Researcher: The target is a DUF924 domain-containing protein from Sphingomonas.

Target sequence: MIPGPSELAPALIQFWFGEVGKDRWFAKDAALDAEIKRRFADAREAVLAAEAEGWRDSPEHLLGAILLLDQCSRNIHRGSARAFEADKLALDLAKLSLARGWTQAAPEDWQQFLLMPLMHSEDAKDQERSVAEFRRLGQQEALDFAVMHRDQIDRFGRFPGRNKALGRVSTKHERDIIDRGEIF

Starting minibinder: MSVDELVSLLMEFAKIEFELSEVDDEDEAAEEVEKKVLKILEKLVSPIAIGFYMHKFRKRFKKWVKSR

This is the structural model for those sequences.
Amino acid sequence: MIPGPSELAPALIQFWFGEVGKDRWFAKDAALDAEIKRRFADAREAVLAAEAEGWRDSPEHLLGAILLLDQCSRNIHRGSARAFEADKLALDLAKLSLARGWTQAAPEDWQQFLLMPLMHSEDAKDQERSVAEFRRLGQQEALDFAVMHRDQIDRFGRFPGRNKALGRVSTKHERDIIDRGEIF
Amino acid sequence: MSVDELVSLLMEFAKIEFELSEVDDEDEAAEEVEKKVLKILEKLVSPIAIGFYMHKFRKRFKKWVKSR
């Protein structure tokens, strides 16, 4: 039995912002990956299968769903196409949050992750929205990150660093930037 | 460790590797050091962040190479 959003969203938020913290969000950490898988993998499967039913009624619940679908997926399924399979749902939730004004009213740390699914999209219009929203947020490192993502979609139409996991054949130009570590 | 702290450590490693390089061509020597830095980053940071770290590192490293 998977706990509902009233229990699980606060737990996800406390875990991500309180236990993991800024210095570990992007670290390669097998122990962290194992902990996330242990605590949240079943919930992530359930929420994805139900298309986040019941998670859209507050900013807290919606952030919890995005963290689970966008961030935890990448820890749980590192190196697999499954890391990305919830991206479209997370993107829909990010757009909903923006449409409701919830992202714009949230604490700055929340805003970064409410916006992250836009940055992860391989659609050029989503990338332009991502840059605009991160510019409004005013956190320079996050904006630099968003601009780098947008520029890669402008150049290639996709994120070449994902090609291996997704079974996509890289072009010569894509292989060049992969070999140089210009990947996401 | 913050992004800037890790990049600073990589810079210290890179300076040593560059000074010890037996490659005569400055650009070629720098490129070989960058490949070593990439291998370190592949062990330390999530794949989704490698490009960001490499960008920040390269910006600082190329400036240092030109100014030394």

Modeller: None of these binders has been made or tested, so every structure and binding effect is a prediction.

Researcher: In the first trial, do p.Ile48Glu and p.Lys56Tyr leave the binder's affinity intact?

Modeller: Yes, and they greatly improve predicted binding. Ile48 rests on target Phe184, whereas Glu48 lies against target Arg74 and forms a salt bridge with Arg78, plausibly suiting this positive patch. On the same helix, Tyr56 trades lysine's salt bridge with target Glu141 for packing and hydrogen bonding with Asp144. This trial can't divide the credit, and both mutations enter the parent, the best design so far.

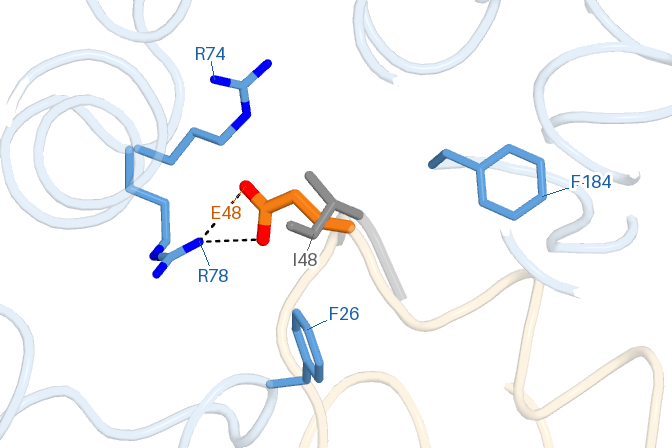
Binder mutation p.Ile48Glu near target Arg74, Arg78 and Phe184, with the old side chain gray, the new one orange and target residues blue. The close-ups each come from a single predicted structure, whose polar contacts are dashed; a bond that most other predictions lack is treated as absent in the text.

Researcher: Does combining p.Pro47Val, p.Glu48Leu and p.His55Gln improve binding, or is it a liability?

Modeller: It's a severe predicted liability. In the parent, Pro47 touches target Arg78, Glu48 pairs with that arginine, and His55 rests on target Met148. The variant can't be placed reliably on the target, so its contacts are unknown and no single mutation can be blamed.

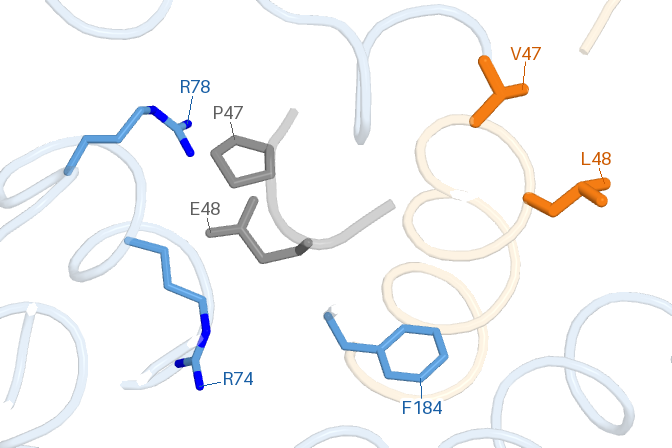
Mutations p.Glu48Leu and p.Pro47Val, overlaid on the parent's pose, near target Arg74, Arg78 and Phe184.

Researcher: What would you expect from p.Glu48Asn alone?

Modeller: Expect much weaker binding. Asn48 leaves target Arg74 and Arg78 for Phe184, where the original isoleucine sat, and binder Pro47 loses Arg78 too. Being shorter and uncharged, asparagine probably can't replace glutamate beside those arginines.

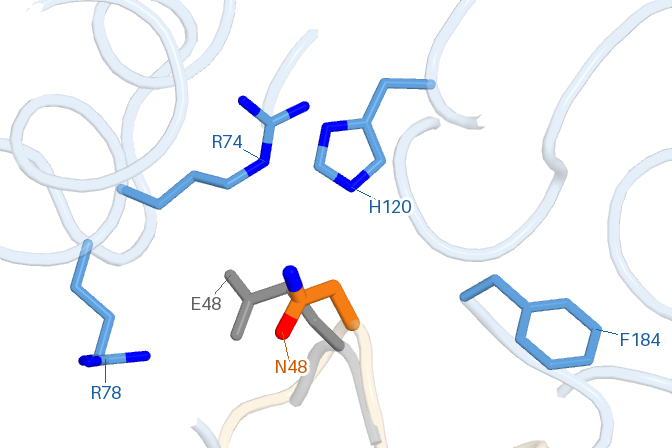
Mutation p.Glu48Asn near target Arg74, Arg78 and Phe184.

Researcher: Would the p.Val3Arg variant bind more weakly than the parent, or more strongly?

Modeller: Probably neither; the predictions are roughly equal. Val3, in the first helix, only grazes target Glu141, while Arg3 packs against it and forms a salt bridge. However, binder Asp4 now lies near that same glutamate, and their repulsion may offset the gain. The parent keeps valine.

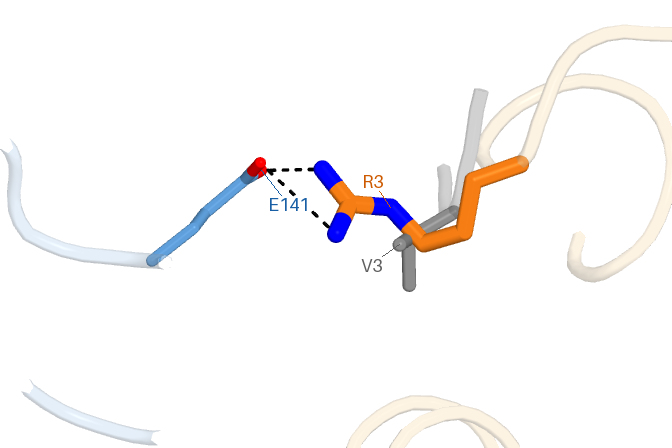
Mutation p.Val3Arg beside target Glu141.

Researcher: Would p.Glu48Met with p.Lys62Arg make a stronger or a weaker candidate?

Modeller: A far weaker one, the model suggests. Met48 lies against target Phe26 and Arg74 but can't form the salt bridge with Arg78. Neither residue at binder position 62 contacts the target consistently, so the lost bridge is the likelier cause, though it isn't isolated here.

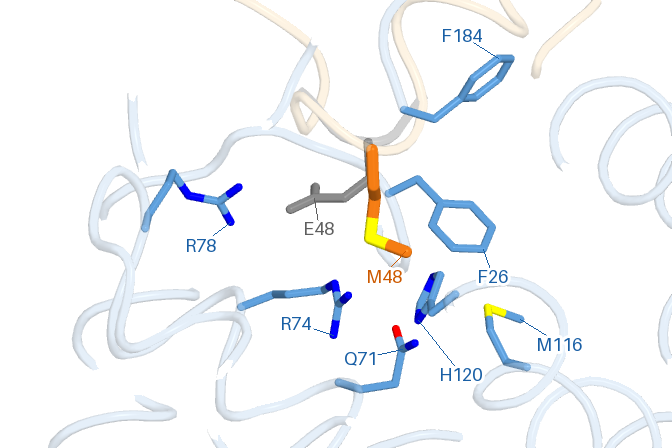
Mutation p.Glu48Met near target Phe26, Arg74 and Arg78.

Researcher: So if I introduce p.Glu48Asn with p.Tyr56Leu, does binding go down?

Modeller: Yes, predicted binding drops sharply. Asn48 again trades the target arginines for Phe184, and Leu56, with no hydroxyl to offer, loses target Asp144 without finding a steady replacement. Asparagine alone is already very costly, so leucine's share is unclear.

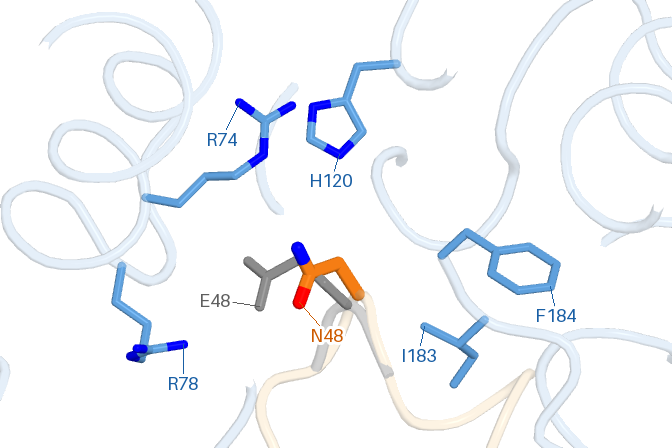
Mutation p.Glu48Asn near target Arg74, Arg78, Ile183 and Phe184.

Researcher: Do p.Leu38Lys and p.Phe52Tyr leave binding intact?

Modeller: No, they impair predicted binding. In the second helix, Lys38 keeps leucine's contacts with target Arg180 and Gly181 and adds Asp179. In the third, Tyr52 keeps phenylalanine's contacts with target Glu141 and Phe145 and adds Met148. These additions don't explain the decline, and either mutation could be responsible.

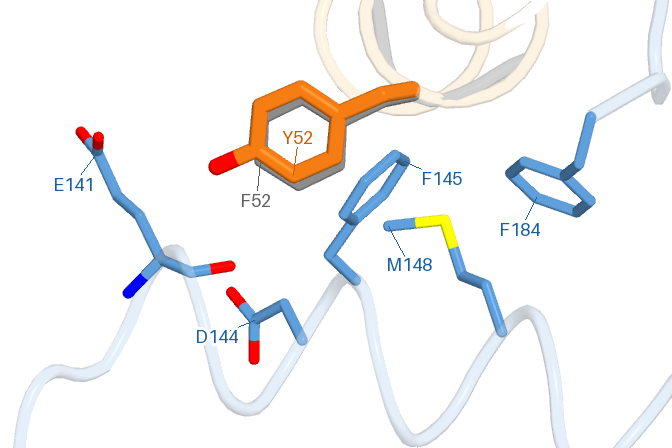
Mutation p.Phe52Tyr near target Glu141, Phe145 and Met148.

Researcher: Does p.Phe52Leu improve binding, or is it a liability?

Modeller: It improves predicted binding and joins the parent. Leu52 stays against target Phe145 but loses Glu141, and binder Gly51 loses its backbone hydrogen bond to target Gly181. Those losses don't account for a gain; perhaps leucine simply fits beside the target's helix more easily than an aromatic ring does.

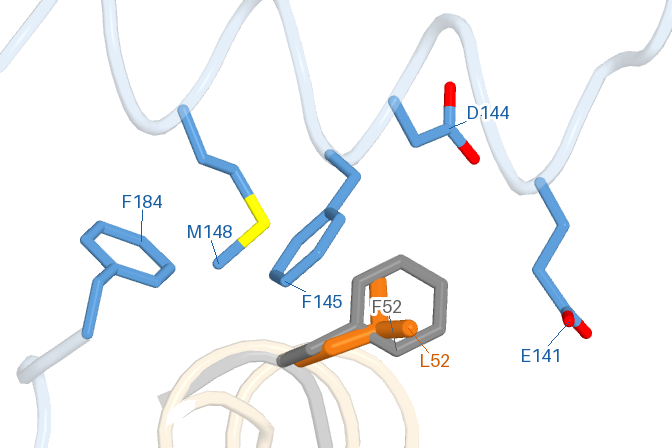
Mutation p.Phe52Leu near target Glu141, Phe145 and Met148.

Researcher: What would you expect from p.Leu44Val, p.Pro47Glu and p.Tyr53His together?

Modeller: Expect stronger binding, probably. Where proline merely leans on target Arg78, Glu47 forms salt bridges with both Arg78 and Lys28, while neighboring Glu48 slips away from target Arg74. His53 settles against target Phe26, which tyrosine only brushes, and Val44 keeps leucine's backbone hydrogen bond to Lys28. The charge pairing is an appealing explanation, but the credit belongs to the group, and all three are carried forward.

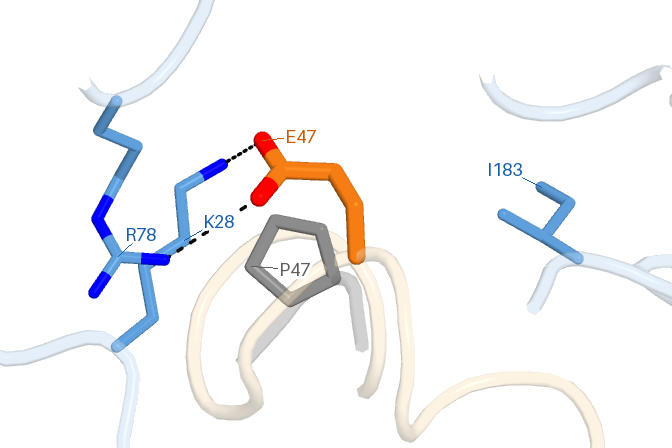
Mutation p.Pro47Glu near target Lys28, Arg78 and Ile183.

Researcher: Would a variant with p.Val45Trp and p.Gly51Gln bind more weakly than this parent, or more strongly?

Modeller: Far more weakly, the model predicts, and it finds no dependable bound arrangement. The parent's Val45 sits in a loop skimming target Phe26, Ala27 and Lys28, while Gly51 makes backbone hydrogen bonds with target Gly181 and Ile183. Such a close approach may leave no room for glutamine, although the bulky tryptophan could also be responsible.

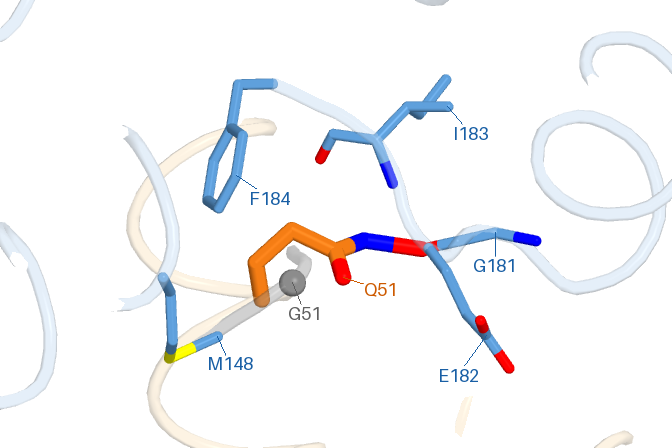
Mutation p.Gly51Gln near target Met148, Gly181 and Ile183.

Researcher: Would p.Glu47Ser with p.Glu48Arg make a stronger or a weaker candidate?

Modeller: Much weaker, going by the prediction. Ser47 gives up the salt bridges to target Lys28 and Arg78. Unlike the now loosely engaged Glu48, Arg48 packs against target Phe26 and Arg74 and hydrogen-bonds to Gln71 and Asn75, but it brings positive charge near Arg78. Removing both acids and adding a base probably clashes with this positive patch.

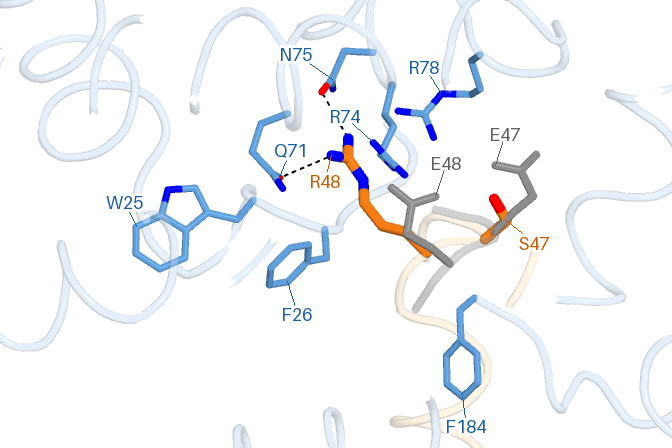
Mutations p.Glu48Arg and p.Glu47Ser near target Phe26, Gln71, Arg74, Asn75 and Arg78.

Researcher: So if I introduce p.Glu48Gln, does binding go down?

Modeller: No, predicted binding holds about steady. Glu48 makes only glancing contacts in this parent, while Gln48 rests on target Phe26 and hydrogen-bonds to Gln71 and His120. With binder Glu47 now pairing with target Arg78, the charge at 48 may be dispensable, unlike earlier. The parent keeps Glu48.

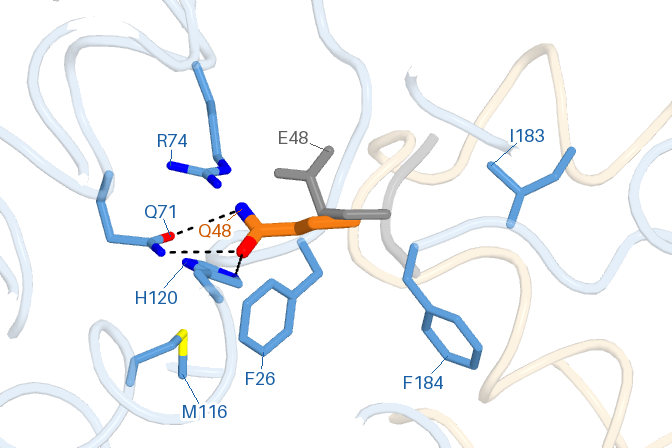
Mutation p.Glu48Gln near target Phe26, Gln71 and His120.

Researcher: Does p.Tyr56Lys leave binding intact?

Modeller: No, it impairs predicted binding. Lysine restores the original salt bridge with target Glu141 but gives up tyrosine's packing and hydrogen bond with Asp144. This isolates position 56 and suggests that a ring bearing a hydroxyl suits this acidic helix better than a flexible positive charge.

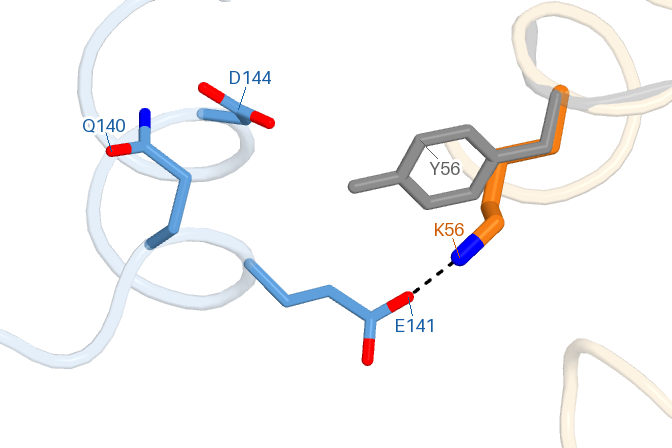
Mutation p.Tyr56Lys near target Gln140, Glu141 and Asp144.

Researcher: Does combining p.Ser46Gln and p.Leu52Ile improve binding, or is it a liability?

Modeller: It's a predicted liability. In the binder's loop, Gln46 keeps serine's hydrogen bonds to the target backbone at Phe26 and Ala27 and adds Trp25, but only packs against Arg78 instead of hydrogen-bonding to it. Binder Glu47 loses its salt bridges, although Glu48 picks up Arg78. Leu52 touches target Phe26, Glu141, Phe145 and Met148 in this parent, whereas Ile52 retains only Phe145. Either mutation might be the cause.

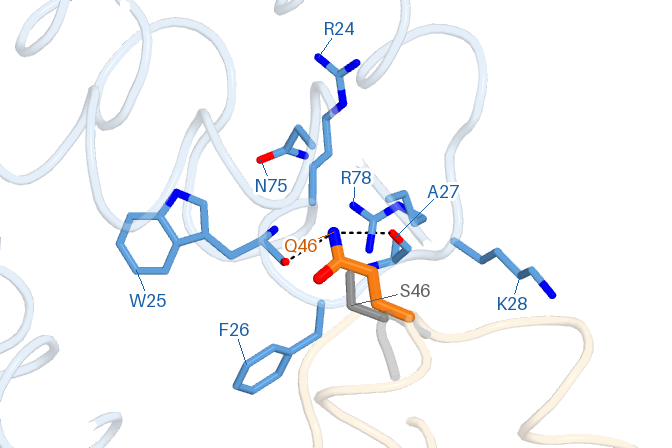
Mutation p.Ser46Gln near target Trp25, Phe26, Ala27 and Arg78.

Researcher: What would you expect from p.Val44Leu, p.Val45Ile and p.Glu47Pro?

Modeller: Expect weaker binding, likely. Leu44 keeps the backbone bond to target Lys28, and Ile45 skims the target loop just as valine does. Pro47, however, loses the salt bridges to Lys28 and Arg78, and Glu48 regains only the latter. That points to Glu47 as useful, without isolating it.

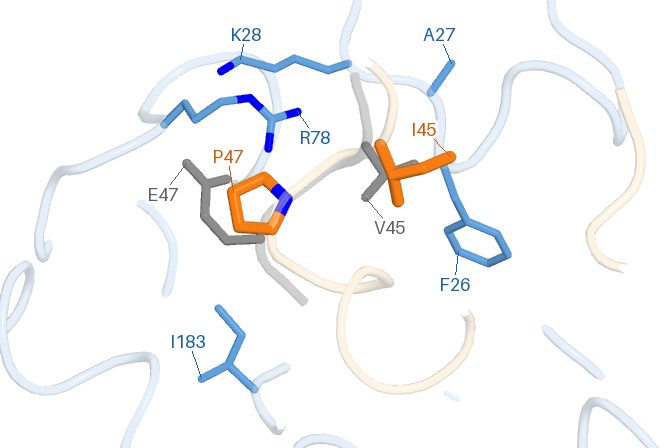
Mutations p.Glu47Pro and p.Val45Ile near target Phe26, Ala27, Lys28 and Arg78.

Researcher: Which design is best overall?

Modeller: The one carrying p.Leu44Val, p.Pro47Glu, p.Ile48Glu, p.Phe52Leu, p.Tyr53His and p.Lys56Tyr. It is predicted to bind far better than the starting design, with a confidently modelled interface.

Final sequence: MSVDELVSLLMEFAKIEFELSEVDDEDEAAEEVEKKVLKILEKVVSEEAIGLHMHYFRKRFKKWVKSR

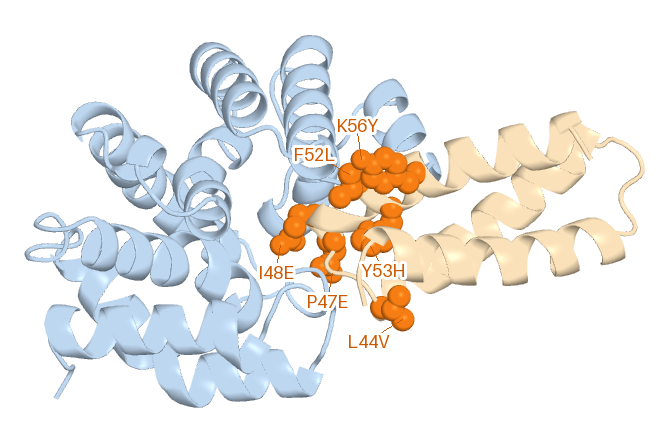
The final complex, with the target pale blue, the binder pale orange and side chains that differ from the start as orange spheres.

Researcher: What does this target want from a binder?

Modeller: The predictions favor an interface carried by the binder's third helix and the loop before it, with an acid facing target Arg78. Glu47 fills that role and also reaches Lys28. Position 48 does best with glutamate, though glutamine serves about equally once Glu47 is present. Leucine is favored at 52 against target Phe145, and tyrosine at 56 against Asp144. On evidence from combined mutations only, the predictions also favor keeping Ser46 and Gly51 small where they meet the target's backbone, and retaining His53 against Phe26.

They disfavor lysine at 56, asparagine at 48 when no other acid pairs with Arg78, and combinations that put a hydrophobic or positive side chain at 48. Extra contacts, even salt bridges, don't by themselves ensure stronger predicted binding.